Scientist: The target is protoporphyrinogen IX dehydrogenase [quinone] from Acinetobacter: MKNILILFSTTDGQTLKISNYIKDILLGYGFKISVFSIDDYSKIDIKYDFILIGASIRYGKYSQSLYKFIENNLQELESINNGFFSVSATARKKGRDIPELDNYFKKFKEKTNWKPDIVGVFSGAINYPKYNIIDRYMIKFIMYLTNGPTNLSKTFEFTDWNKVSLFAIKIVDIFKYQNNFDSQ

The starting design is a 67-residue minibinder: SNPYEFFMQVLRAFMSMPADASEEELDAAVKKAALKYTDEELDEMLRKFFGPELAKELMEYLRKLKQ

In silico complex, binder last:
């Protein structure tokens, strides 16, 4: 039984929702899945067969705790099959959900020595009623300037769940390909 | 210098509006705040906060709005 660790860094819960969706798919393929917030996890156990890190962007940046975690666990990440996914509202725009073209992921690669084996870029959601007052109006400002939704009484979901499903299948395929190779 | 000063002016104005304020009201508030700065100052603040790609998109709008 292959054991997969999913670590998430979330600002409004959508990254956790995506993490649980990926978990449910992987459970259906017979994997054992553990899901934790990156803030509640300090050191990767090398007994995992795959490590997935998902992180959201707020105000153009991933959290500093994400970068600190990666630095502290770089050796483990480099020795285990791994993946990264990014969640942002700007990925809702056509062509912005491609890792090679995503400027936030480009900046991520400049700020860390970790080179993820697989990468996903997903659009997130806007849940204005859940935000504290400062975040609510800052996000309204960003959405206003980027031609996104601005009605503070509403929630907007941009996530393409088919893309998330296809990303989860890439993880499955890593182990399916290895089994086929080993059989021959 | 305070990189949030422009944003705080805009946020205060937006907070004084209804949740469904018109595009004209939003434009007026952003223009009023933006006119306090040169385009170079705005660009520097936006790049620092949002990075160069989003800052470029925002600056195209702000230049047009200030005219």

Colleague: All structures and binding effects here are model predictions, so experiments might show something different.

Scientist: What does F49Q do, in the binder's third helix?

Colleague: The starting design has no reliable placement on the target, so F49's partners are unknown. Predicted binding is reduced. The mutant cannot be placed either, leaving no contacts to explain why glutamine fares worse.

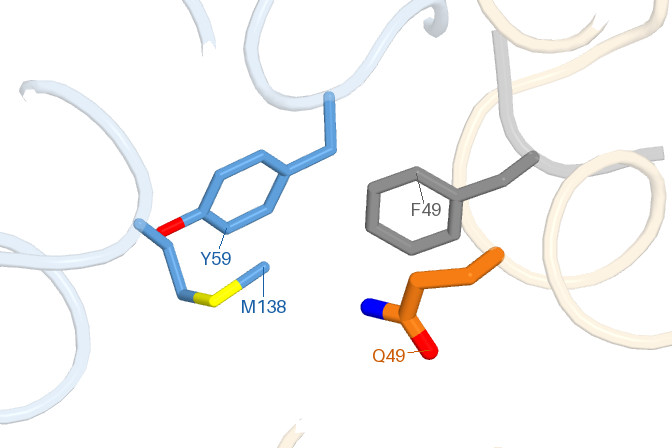
F49Q, with the old side chain in gray, the new one in orange and target residues Y59 and M138 in blue. Only one of the repeated predictions is pictured each time, with dashes for its possible hydrogen bonds; the discussion ignores those that don't recur across predictions.

Scientist: And D27M, in the second helix?

Colleague: The aspartate's contacts are likewise unknown. This mutation is predicted to be harmful. A hydrophobic side chain replaces a charged one, but the pose stays uncertain, and so does the cause.

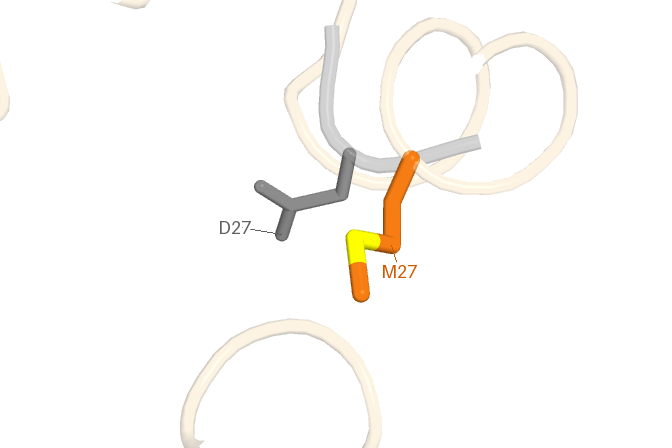
D27M, with the old binder laid onto the new pose and no target residue near enough to draw.

Scientist: What about M15A, in the first helix?

Colleague: M15 has no assignable partners either. Predicted binding is improved, and this mutant becomes the parent sequence. The binder now takes a definite position, with A15 against target Y137. A small side chain may let the helix approach that ring more closely.

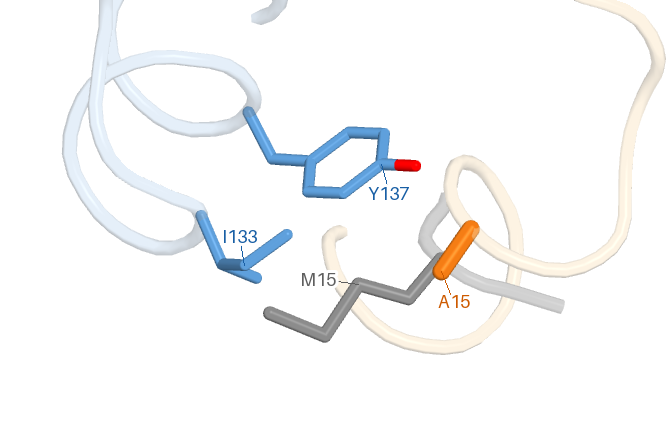
M15A beside target I133 and Y137.

Scientist: L46 in the binder's third helix only grazes target F141. How does L46I fare?

Colleague: It is expected to reduce affinity, and the placement becomes uncertain again. So light a contact explains little, though isoleucine branches next to the backbone and may fit the helix less well.

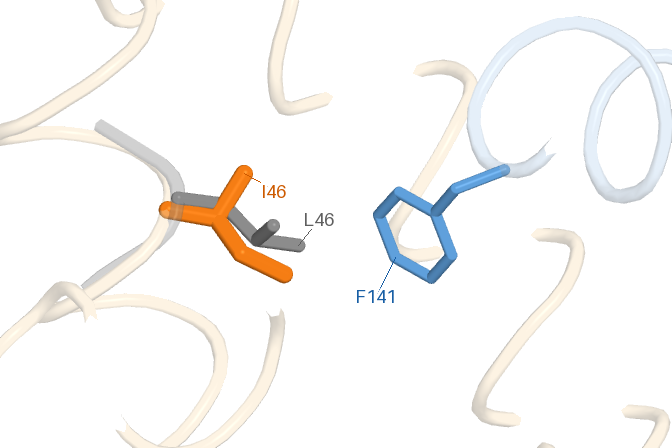
L46I laid onto the earlier design's pose, with target F141.

Scientist: What happens with L11I+E23R?

Colleague: In the first helix, L11 rests against target Y137 and M138, while E23 in the second has no steady partner. The pair is predicted to be advantageous, and both join the parent sequence. I11 keeps the Y137 contact. R23 lies against target Y144 and hydrogen bonds to its backbone and to target N147. Arginine's reach and hydrogen bond donors offer a plausible reason, but the two mutations' contributions cannot be separated here.

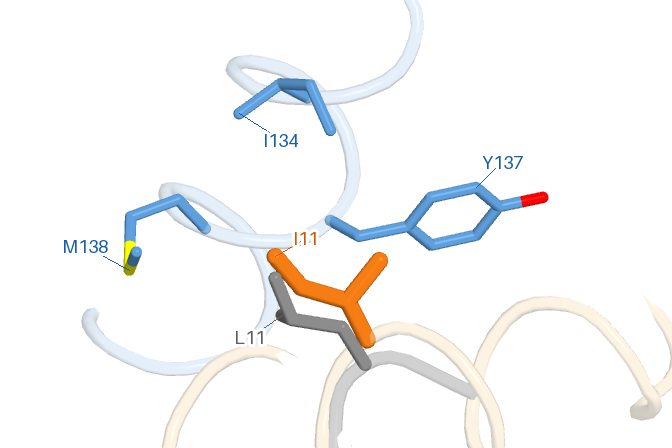
L11I among target I134, Y137 and M138.

Scientist: Binder F50, in the third helix, nestles against target Y59, M138 and I142. What does F50Y do?

Colleague: It is predicted to be severely damaging, and no dependable pose remains. Tyrosine adds only a hydroxyl, which suggests that this largely hydrophobic patch lacks either room or a hydrogen bond partner for it.

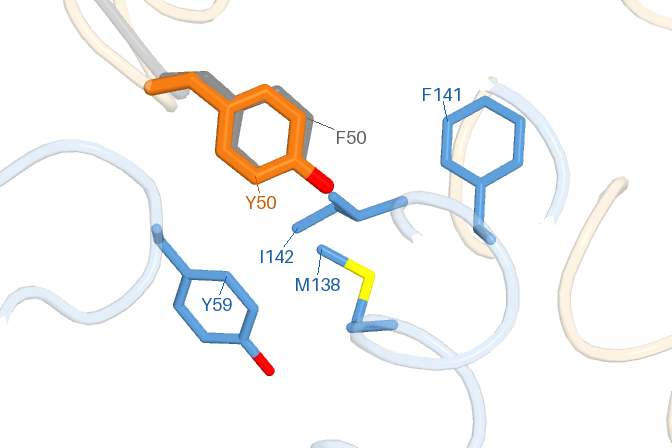
F50Y with target Y59, M138, F141 and I142.

Scientist: And F14I, in the first helix?

Colleague: F14 sits against target Y137, K140 and F141. Predicted binding is greatly reduced, and the binder loses its defined position. Isoleucine is still hydrophobic, but probably cannot stand in for a flat ring among the target's aromatics and the lysine's carbon chain.

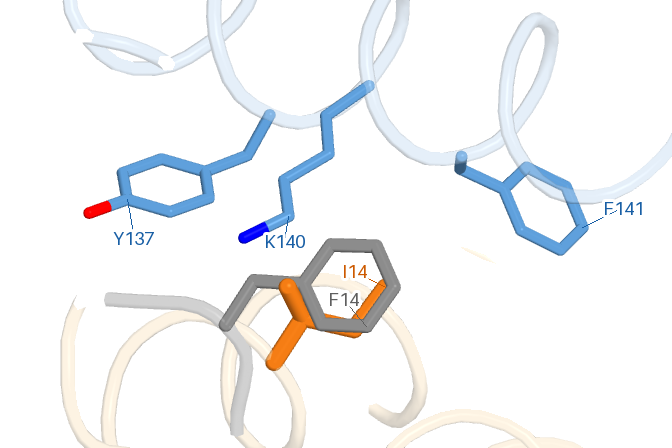
F14I facing target Y137, K140 and F141.

Scientist: How about R23Q, where the binder's arginine hydrogen bonds to target N147 and the backbone of Y144?

Colleague: That is predicted to be harmful. Q23 merely brushes Y144, and binder L26 loses its contacts with target K140 and T150. The shorter, neutral glutamine seems unable to hold this part of the second helix against the target, which supports a role for the arginine itself.

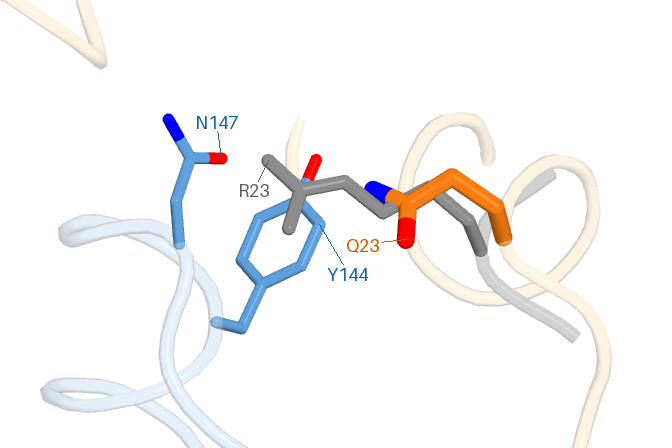
R23Q near target Y144 and N147.

Scientist: Back at binder F14, against target Y137, K140 and F141, what does F14V give?

Colleague: It is expected to reduce affinity sharply. As with isoleucine, no trustworthy pose emerges. Valine is smaller still, and likely leaves much of the ring's space empty.

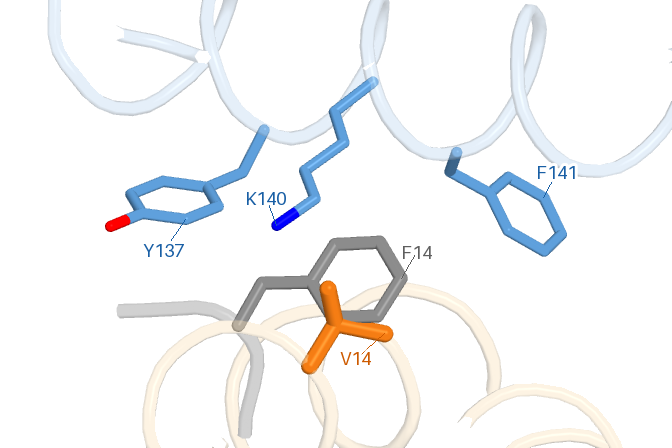
F14V with target Y137, K140 and F141.

Scientist: What about L54A, in the fourth helix?

Colleague: L54 covers Y59 and G60 in a target loop. The mutation is predicted to be very harmful, and the mutant cannot be placed with confidence. Glycine leaves the target's backbone exposed, and leucine can presumably reach that surface where alanine falls short.

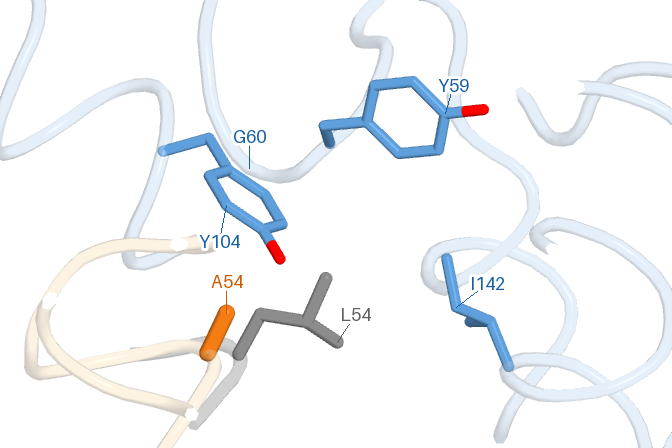
L54A with target Y59, G60, Y104 and I142.

Scientist: Its neighbor E53 forms a salt bridge with target K107. What follows from E53K?

Colleague: Predicted binding is strongly reduced, with no settled pose. Reversing the charge puts a lysine near the target's lysine, so repulsion is a likely cause.

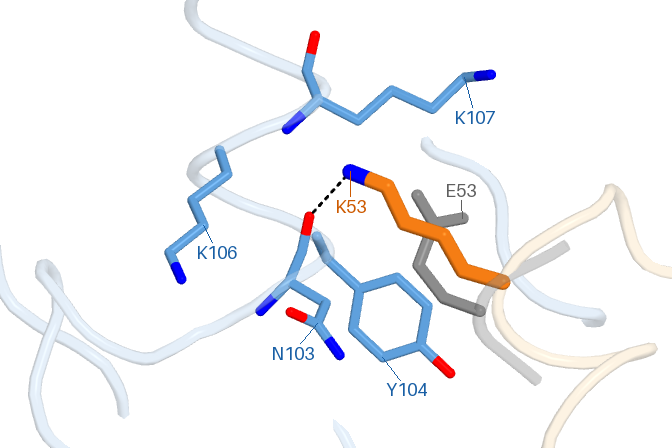
E53K with target N103, Y104, K106 and K107.

Scientist: And Y61W, further along that helix?

Colleague: Y61 hydrogen bonds to target K93 and leans on target L145 and T146. Predicted binding is essentially unchanged, so the parent sequence keeps tyrosine. W61 still touches L145 and hydrogen bonds to its backbone. Binder F14 gains contact with target Y144, while binder E57 loses T146. These exchanges may balance out, and the bond to K93 looks dispensable.

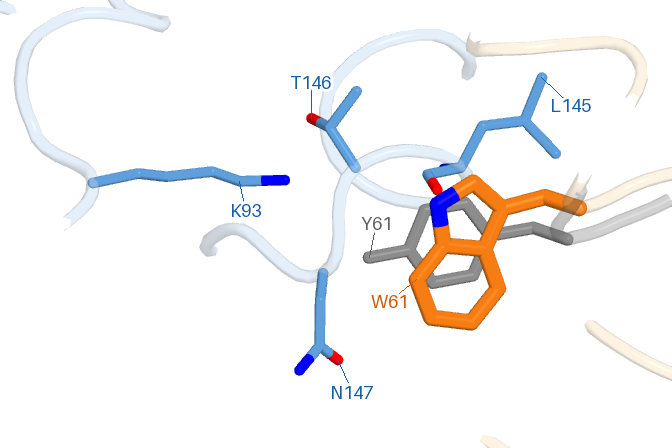
Y61W with target K93, L145, T146 and N147.

Scientist: P52, early in the binder's fourth helix, just skims target K107. How does P52Y compare?

Colleague: It is predicted to be helpful and enters the parent sequence. The contacts do not explain this: Y52 has no steady partner, and binder E53 loses its salt bridge to K107. That bridge appears expendable, so the trouble with E53K may lie more in the added positive charge.

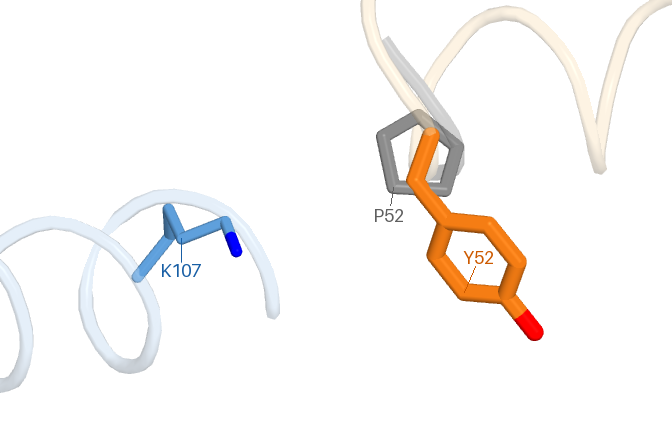
P52Y and target K107.

Scientist: What does F14W+A15L do?

Colleague: F14 meets target Y137, K140 and F141, and A15 also touches Y137. Together the mutations are predicted to be highly damaging. Those contacts persist, while W14 adds target Y144 and L15 adds target I133. Binder M8 and Y61 gain contacts too. However, binder A19 loses its packing and backbone hydrogen bond with target L152, and binder R23 now bonds to Y144 through its own backbone, giving up its earlier bond. The extra bulk may lever the binder off the L152 loop, though neither mutation can be blamed alone.

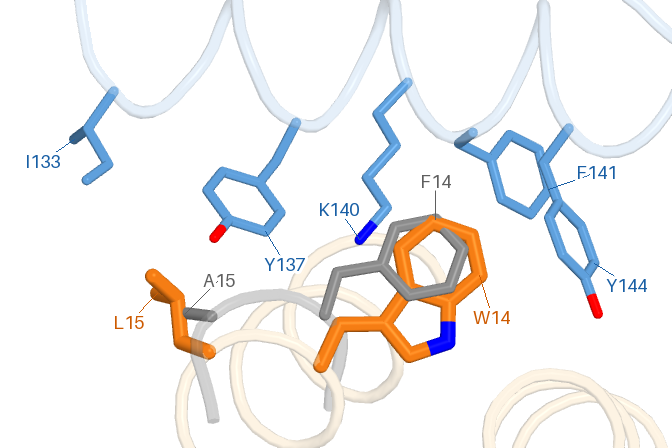
F14W+A15L with target I133, Y137, K140, F141 and Y144.

Scientist: V10 in the binder's first helix touches target F141. What about V10A?

Colleague: Predicted binding is reduced. A10 still reaches F141, and binder F14 picks up target Y144, so the contacts give no clear reason. Alanine may simply cover less of the F141 ring.

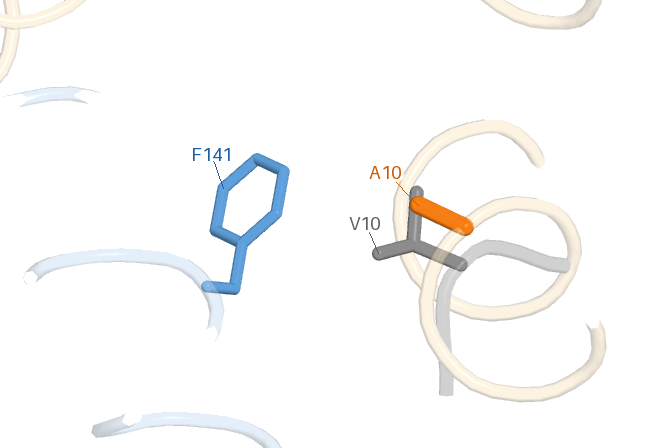
V10A beside target F141.

Scientist: And E53M+L54F?

Colleague: In the present parent sequence, E53 hydrogen bonds to target N103, and L54 lies against target Y59, G60 and I142. The pair is expected to reduce affinity. M53 hardly reaches N103, and F54 retains only I142. Binder E57 loses its salt bridge with target K93 and its contact with target T146, and binder L58 leaves I142, although binder V30 and Y61 gain contacts. The fourth helix may shift, through the lost hydrogen bond, the bulkier ring or both.

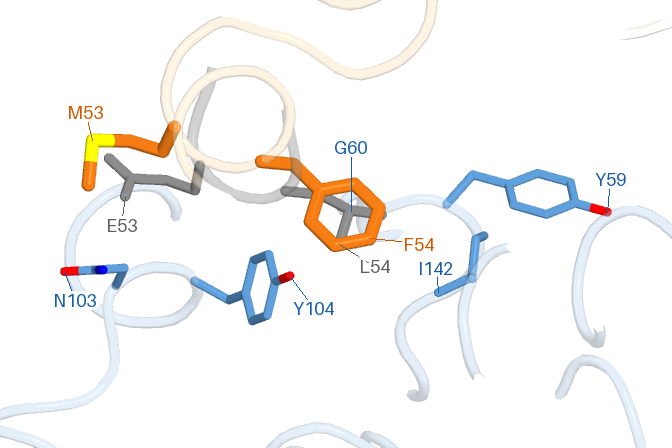
E53M+L54F with target Y59, G60, N103, Y104 and I142.

Scientist: What does Y61P do, replacing the tyrosine that bonds to target K93 and touches L145 and T146?

Colleague: It is expected to enhance affinity, and it is carried forward. P61 keeps only the L145 contact, so the contacts do not account for the gain. Proline usually disturbs a helix, and a local bend might suit this one, but that is speculation.

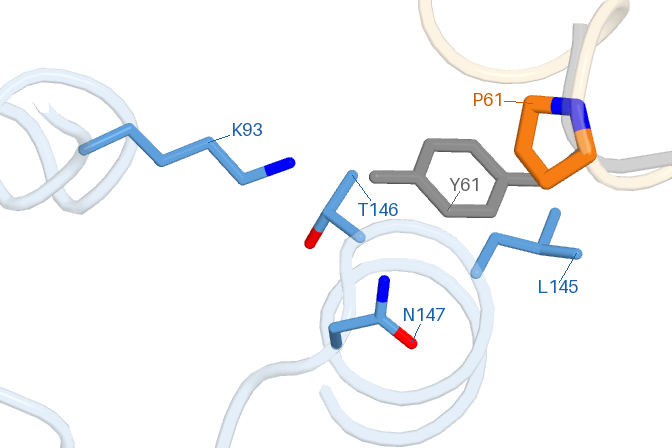
Y61P with target K93, L145, T146 and N147.

Scientist: Which design ranks highest overall?

Colleague: The one carrying L11I+M15A+E23R+P52Y+Y61P, with a confidently modelled interface and predicted binding greatly improved over the start: SNPYEFFMQVIRAFASMPADASREELDAAVKKAALKYTDEELDEMLRKFFGYELAKELMEPLRKLKQ

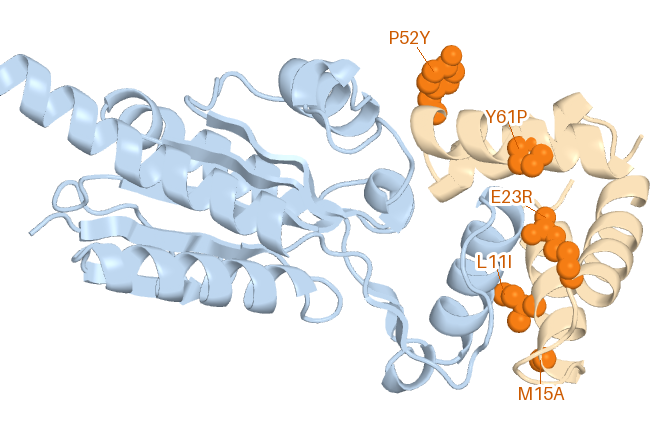
The whole final complex, with the target pale blue, the binder pale orange and side chains that differ from the start as orange spheres.

Scientist: So what does this target want from a binder?

Colleague: The predictions favor closely fitted hydrophobic side chains over the target's helical Y137, M138, F141 and I142 and its loop at Y59 and G60. On the binder, that chiefly means phenylalanine at 14 and 50 and leucine at 54, supported by valine at 10, leucine at 46 and a small alanine at 15.

Around that core, they favor arginine at 23 for target Y144 and N147, and glutamate at 53 near target N103. The modelled complex also pairs the backbones of binder A19 and target L152, and binder E57 with target K93 and R96, though no mutant tests these directly. Tyrosine at 52 and proline at 61 are preferred for unclear reasons. The predictions also favor keeping binder D27 and F49, which end up against target Y144 and M138 respectively.

They argue against smaller side chains at 10, 14 or 54, a hydroxyl at 50, a positive charge at 53, and added bulk at 14 and 15 together, even when it brings new contacts.